Biochemist: Our target is the MTTase N-terminal domain of RimO, the ribosomal protein uS12 methylthiotransferase, from Leptospira biflexa serovar Patoc.

Its sequence is: KSFFITTLGCPKNTVDSMAMHQSLLKEGLLPAAGPEASDFHLVNTCTFIQDATKETIQTILDSIDIKKQNKQKLVVVGCFAERAGKEISDDLPEVDLHFGTGKYDKAGEILRKNFP

The starting 63-residue minibinder is: NHGAIMIERLMAVVRIGFRLIVEDGRRTGLSDAEVMRFLTDQAELGARKLREPEAQSRRELAQ

The predicted pose of the binder on its target:
Amino acid sequence: KSFFITTLGCPKNTVDSMAMHQSLLKEGLLPAAGPEASDFHLVNTCTFIQDATKETIQTILDSIDIKKQNKQKLVVVGCFAERAGKEISDDLPEVDLHFGTGKYDKAGEILRKNFP
Amino acid sequence: NHGAIMIERLMAVVRIGFRLIVEDGRRTGLSDAEVMRFLTDQAELGARKLREPEAQSRRELAQ
Repeated sequence: KSFFITTLGCPKNTVDSMAMHQSLLKEGLLPAAGPEASDFHLVNTCTFIQDATKETIQTILDSIDIKKQNKQKLVVVGCFAERAGKEISDDLPEVDLHFGTGKYDKAGEILRKNFP
Repeated sequence: NHGAIMIERLMAVVRIGFRLIVEDGRRTGLSDAEVMRFLTDQAELGARKLREPEAQSRRELAQ
């Protein structure tokens, strides 16, 4: 199983994505060349400023299109997931899993638990 | 009914994003111009999405 992390916004999110990357490697997942080639596409979101929120919106919509064409799981993480997790569950069924901030180093465990 | 589903997802994500922008603005004094810029940008995104889906959908049909 392979993964790809799309990292949005700020330098903090780059550091958090590195933690997720290591957690996923620890669980035996392999990095993919791009989101289209991955079994798991993780989008690490940012809503710190309006421009970041707009980028997040566009990226989530694009990622839904990608997952529908490539039979993959879409995982939305970070600030958008933290602030809007219920709405994601209610209104965005193509998002297969979401988790908020503070759980990046456990991303591999979370995926294992939800997609055994 | 692909177009209807895409519009529904666009509306959902935009509605969520708008709520987050308003919540941030309530705390920090969001200007009318910033609100209008957000709405304008999302309308443009919606227009682009309605124009592009046929190219992407053709891959699924060509299986």

Where do they meet?

Structural biologist: Two binder helices lie across a largely helical site. The target offers hydrophobic I57, I60, L61, I64, F80 and L92, alongside charged residues such as K54, R83, E87 and E94. These structures are predicted, and every binding verdict is computed from them rather than measured.

Biochemist: Call the best design so far the incumbent. What is the predicted effect of L45Q on binding?

Structural biologist: None. On the binder's second helix, L45 rests against target Q58. The glutamine design cannot be placed reliably, so contacts cannot explain the tie. The start stays.

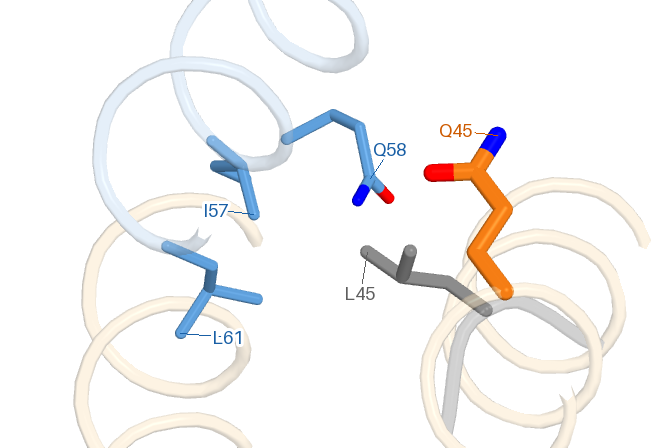
L45Q, with the old side chain gray, the new one orange, and target I57, Q58 and L61 blue. Each close-up shows one of several predicted models, with close polar atoms joined by dashes; only those that persist from model to model count as bonds in the text.

Biochemist: Where does V13Y/L20W/Q42L land relative to the incumbent?

Structural biologist: Below it, by prediction. On the first helix, V13 meets target I57, L61 and L92, and L20 meets target F80 and R83. On the second, Q42 grazes target K54 and I57. Two bulky rings might crowd the interface, but the pose is uncertain and no substitution is tested alone.

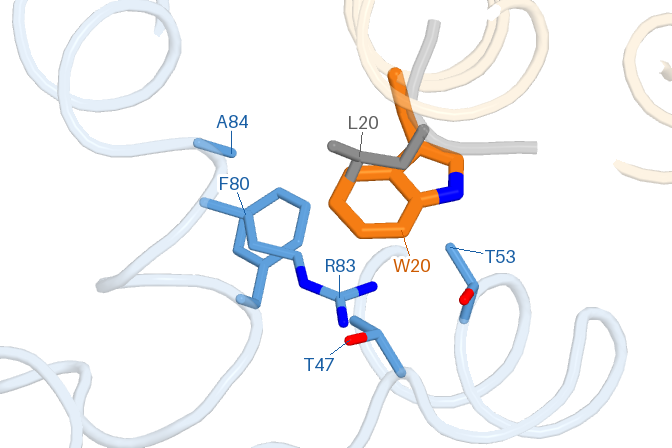
L20W with target T47, T53, F80, R83 and A84.

Biochemist: Is V13L/F38R/P53Y a weaker or stronger partner?

Structural biologist: Far stronger, the prediction says, and it becomes the incumbent. L13 keeps valine's partners and adds target I60 and F80, plausibly filling the hydrophobic patch better. On the second helix, F38 lies against target Q50, K54 and I57, whereas R38 only brushes Q50. Y53 skims target L61, where proline has no lasting contact. Binder H2 and M6 also engage, while I21 lets go. The three substitutions share the credit.

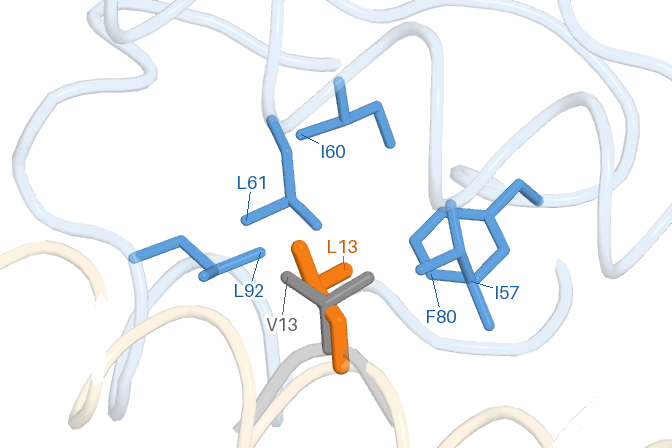
V13L with target I57, I60, L61, F80 and L92.

Biochemist: With L45D, does the binder become less sticky?

Structural biologist: Yes, less sticky in the model. L45 now covers target K54, I57 and Q58, and aspartate keeps only K54. A short, charged side chain probably makes a poor cover for that surface.

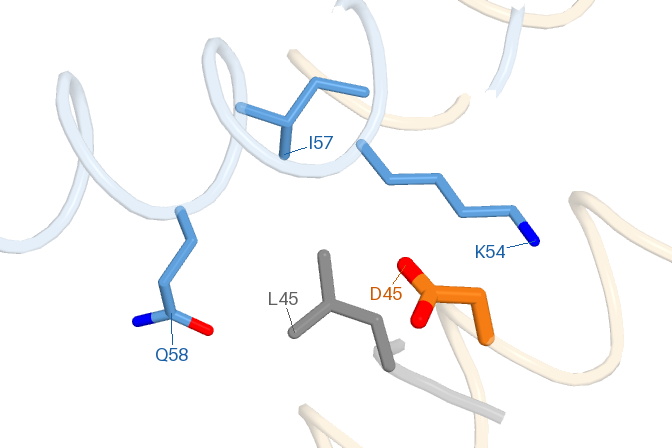
L45D with target K54, I57 and Q58.

Biochemist: Suppose T28F is introduced. What happens to binding?

Structural biologist: Little change is expected. T28, on the first helix, has no regular partner, and phenylalanine only grazes target F48, apparently too lightly to matter.

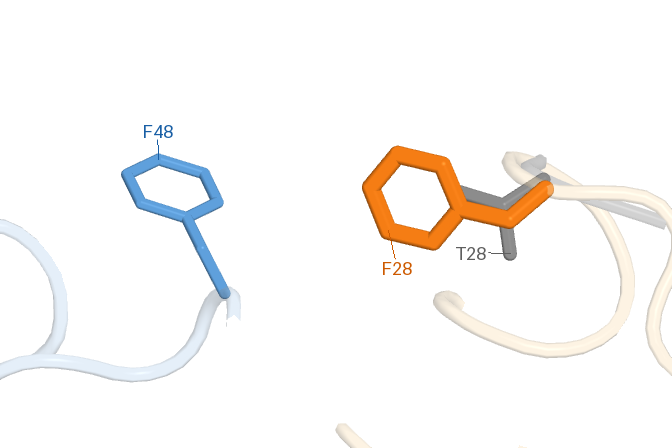
T28F with target F48.

Biochemist: Give me a verdict on the predicted effect of L20F.

Structural biologist: None. The ring keeps leucine's packing with target F80 and R83 and adds T47 and A84, but a backbone hydrogen bond to R83 goes, as does binder K49's salt bridge to target D62. Gains and losses may cancel, and leucine stays.

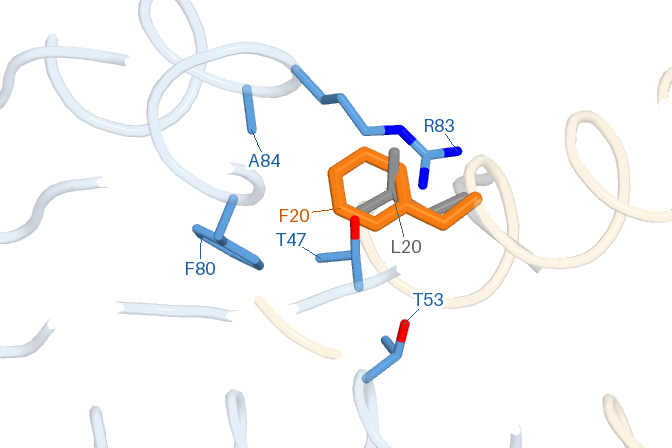
L20F with target T47, T53, F80, R83 and A84.

Biochemist: Where does T40N rank against the incumbent?

Structural biologist: On par, as computed. Neither threonine nor asparagine holds a steady contact from this second-helix position.

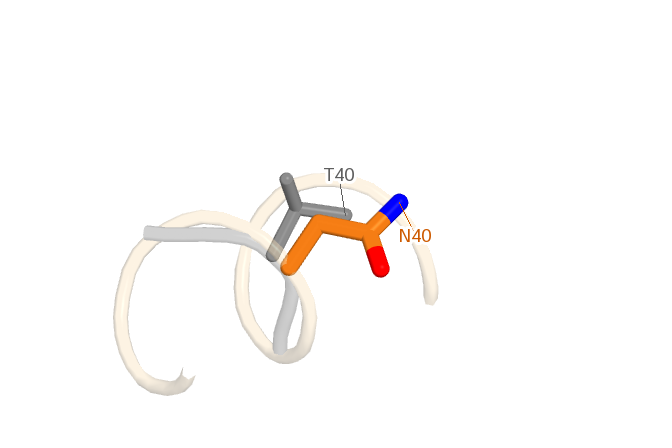
T40N, with no target residue near enough to draw.

Biochemist: Does R48Q make a weaker or stronger partner?

Structural biologist: Neither, according to the prediction. R48, on the second helix, scarcely reaches target Q58, so glutamine seems to give up little by losing touch.

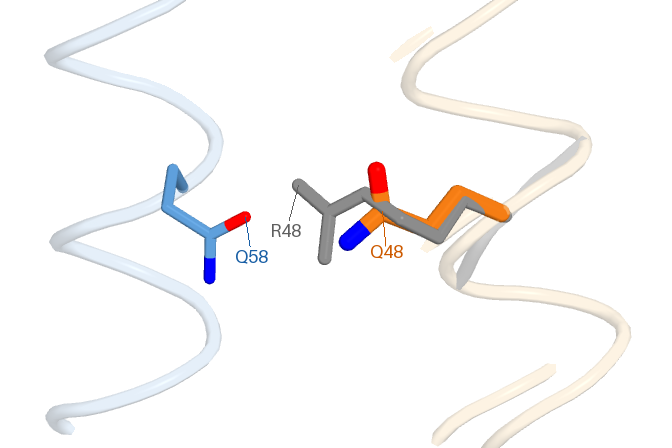
R48Q with target Q58.

Biochemist: Is the binder any less sticky with R19H?

Structural biologist: Yes, predicted binding falls. From the first helix, R19 forms a salt bridge with target E87 and a hydrogen bond to the backbone of target R83. Histidine makes neither, presumably because it is shorter and mostly uncharged.

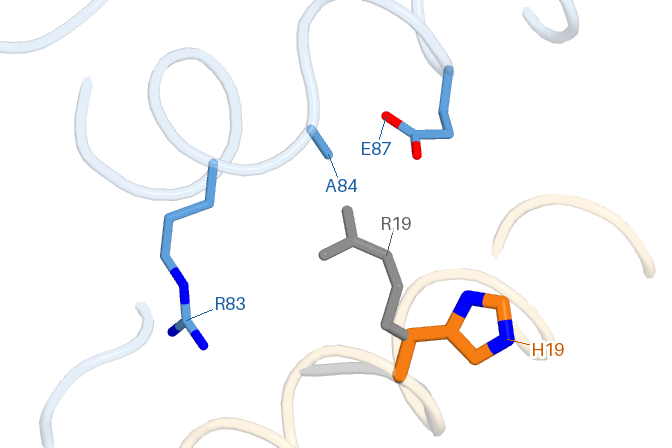
R19H with target R83, A84 and E87.

Biochemist: What would happen to binding with R38S?

Structural biologist: Very little, the model suggests. Serine drops arginine's faint contact with target Q50, which seems to contribute little.

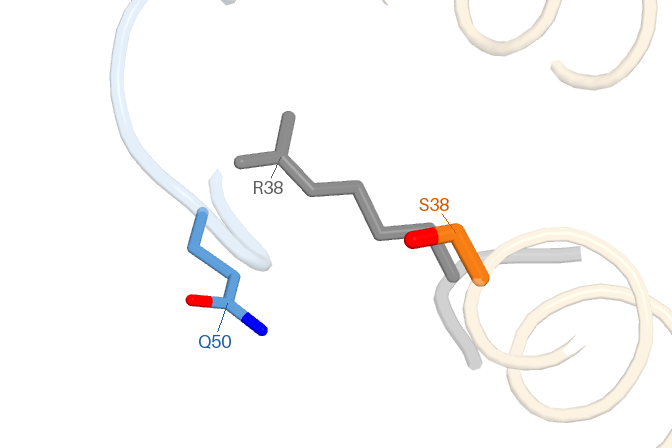
R38S with target Q50.

Biochemist: Sum up the predicted consequence of L20E.

Structural biologist: Decline. Glutamate gains a salt bridge to target R83 and touches F48, but leaves F80. Meanwhile binder E23 and D24 lose their own bridges to R83, and R19 loses its hydrogen bond there. The new acid may simply displace existing partners while sacrificing hydrophobic packing.

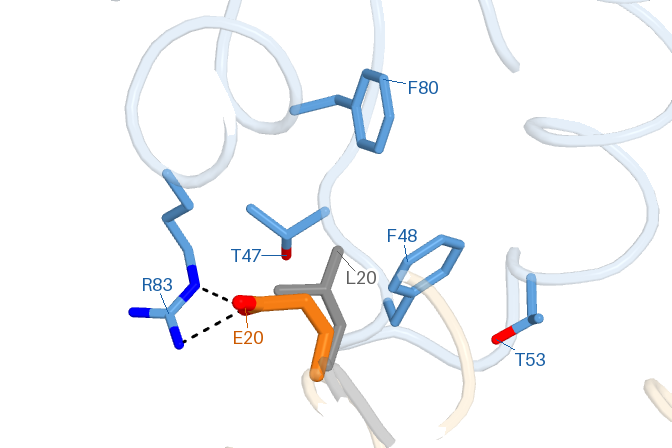
L20E with target T47, F48, T53, F80 and R83.

Biochemist: Where does R9D stand relative to the incumbent?

Structural biologist: Below it in predicted binding. R9, on the first helix, lies along target I64, L92, P93 and E94, forming a salt bridge with E94. Aspartate retains only the I64 and L92 packing and sets a negative charge near E94, which probably repels it. Binder H2 also loses its contacts.

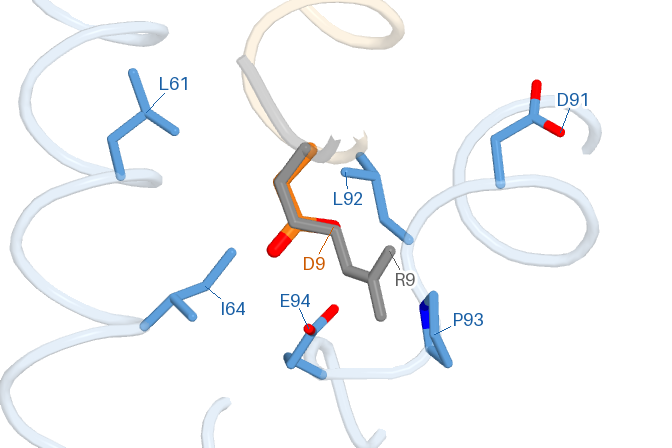
R9D with target L61, I64, D91, L92, P93 and E94.

Biochemist: And is R9N weaker or stronger?

Structural biologist: Weaker, as modelled. Asparagine also keeps target I64 and L92 while losing P93 and E94. Since it is neutral, repulsion alone cannot explain both results. Arginine's reach and positive charge seem to matter.

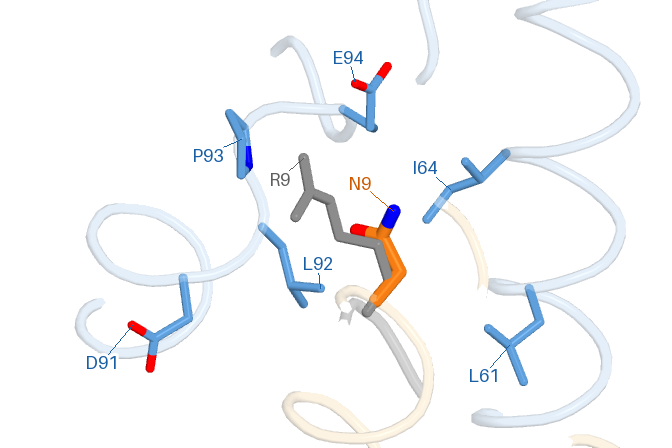
R9N with target L61, I64, D91, L92, P93 and E94.

Biochemist: Does L20T/D41W/L45Y make the binder more or less sticky?

Structural biologist: Less sticky, by prediction. T20 trades target F80 and R83 for D51. On the second helix, W41 still leans on target K54 but lacks aspartate's salt bridge to it. Y45 keeps leucine's partners and adds a hydrogen bond to the backbone of target Q58. The losses may outweigh that bond, but the blame cannot be apportioned.

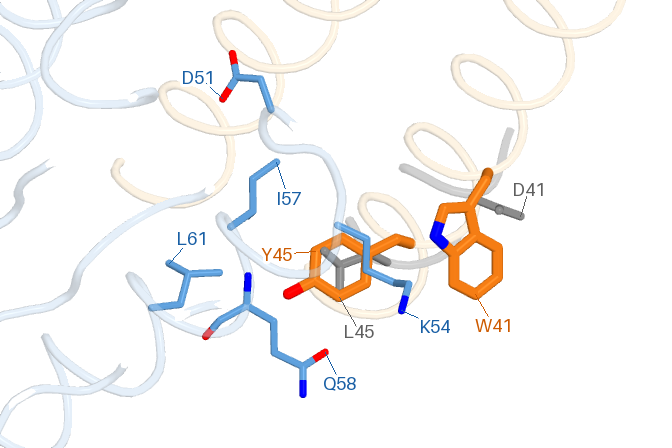
D41W/L45Y with target D51, K54, I57, Q58 and L61.

Biochemist: Suppose the substitution is R38Q. What follows?

Structural biologist: Predicted binding hardly moves. Glutamine turns a glancing contact with target Q50 into a hydrogen bond, which may merely replace bonds to water. Arginine stays.

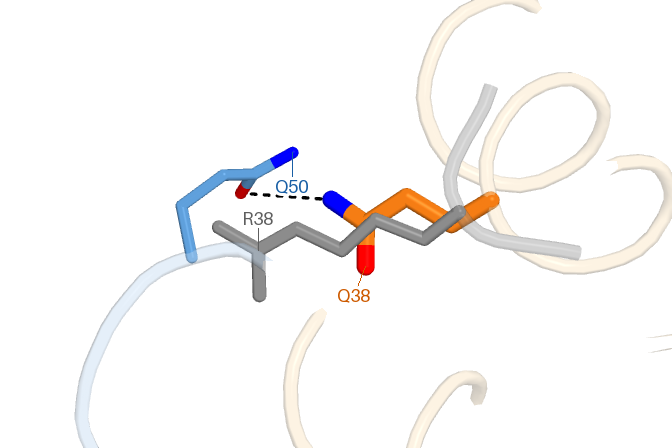
R38Q with target Q50.

Biochemist: A verdict on the computed effect of H2N?

Structural biologist: None. At the start of the first helix, H2 hydrogen-bonds to target D65 and rests on K68. Asparagine stays against K68 and moves the hydrogen bond there, seemingly an even exchange.

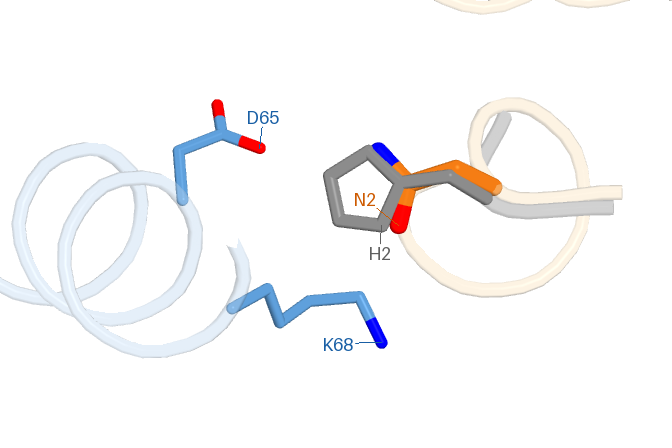
H2N with target D65 and K68.

Biochemist: Where does L45F land against the incumbent?

Structural biologist: Slightly above it in the prediction, so it takes over. Phenylalanine meets the same target K54, I57 and Q58, perhaps covering them more fully. Elsewhere, binder R37 gains a hydrogen bond to target Q50 and binder K49 loses its bridge to target D62, so the small gain has no certain source.

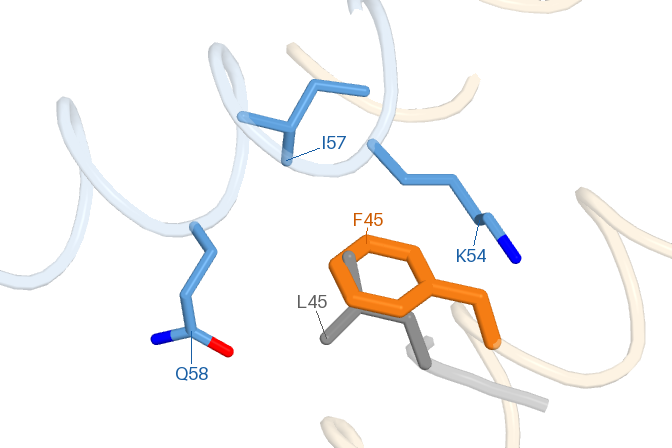
L45F with target K54, I57 and Q58.

Biochemist: Is M6A/L13D/G17L a weaker or stronger partner?

Structural biologist: Far weaker, as computed. All three sit on the first helix, where M6 contacts target L61, I64 and D65, L13 occupies the hydrophobic patch, and G17 skims target T53 and I57. No trustworthy pose emerges. Alanine could remove packing, aspartate bury a charge and leucine crowd a close approach, but their effects cannot be separated.

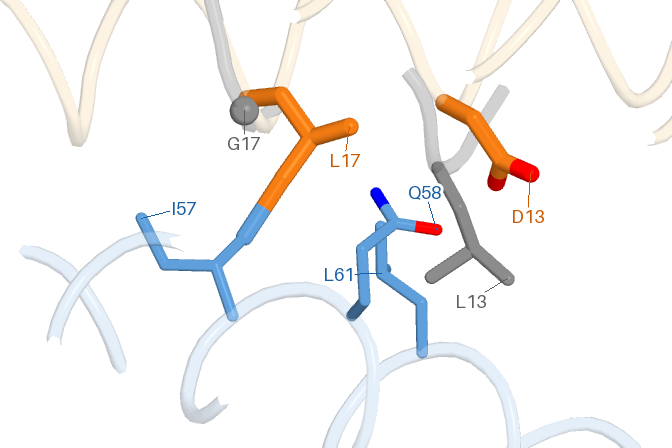
L13D/G17L with target I57, Q58 and L61, the old binder laid onto the new pose.

Biochemist: With H2W, does the binder become less sticky?

Structural biologist: No, it is predicted to be stickier, and becomes the incumbent. Tryptophan keeps histidine's hydrogen bond to target D65 and its contact with K68, and adds I64. The larger ring probably buries more hydrophobic surface while still offering an NH donor. The gain comes despite a lost salt bridge between binder R15 and target D91.

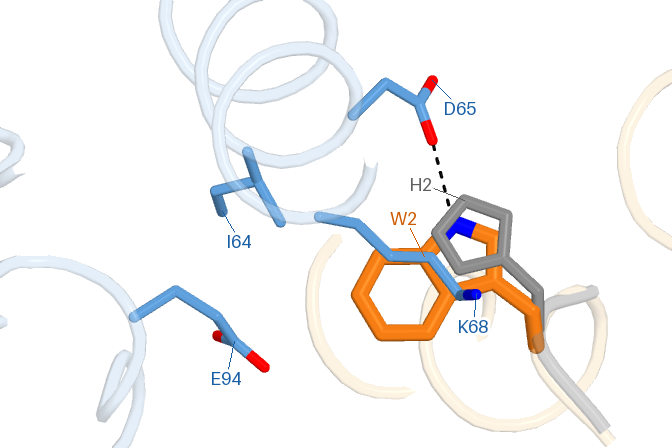
H2W with target I64, D65, K68 and E94.

Biochemist: Which design is best overall?

Structural biologist: The one carrying H2W/V13L/F38R/L45F/P53Y. It is predicted to bind far better than the start, with a confidently modelled interface.

Its sequence is: NWGAIMIERLMALVRIGFRLIVEDGRRTGLSDAEVMRRLTDQAEFGARKLREYEAQSRRELAQ

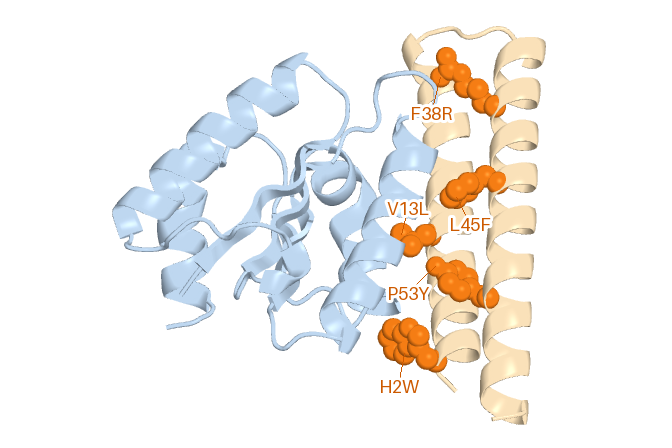
The final complex, with the target pale blue, the binder pale orange and side chains that differ from the start as orange spheres.

Biochemist: So what does this target want from a binder?

Structural biologist: The predictions favor a hydrophobic center, with leucine at binder position 13, though that is never tested alone, and leucine or phenylalanine at 20 against target F80. They prefer tryptophan at 2, beside target I64 and D65, and, slightly, phenylalanine at 45, over target K54, I57 and Q58. Around that center they favor arginines at 9 and 19, long enough to pair with target E94 and E87. Binder E23 and D24 pair with target R83, and binder D41 with target K54, though their individual worth is untested.

The single substitutions tried at 28, 38, 40 and 48 change little. For predicted binding, avoid acids at 9, 20 and 45, and probably 13, and avoid trading either salt-bridging arginine for a shorter, neutral side chain.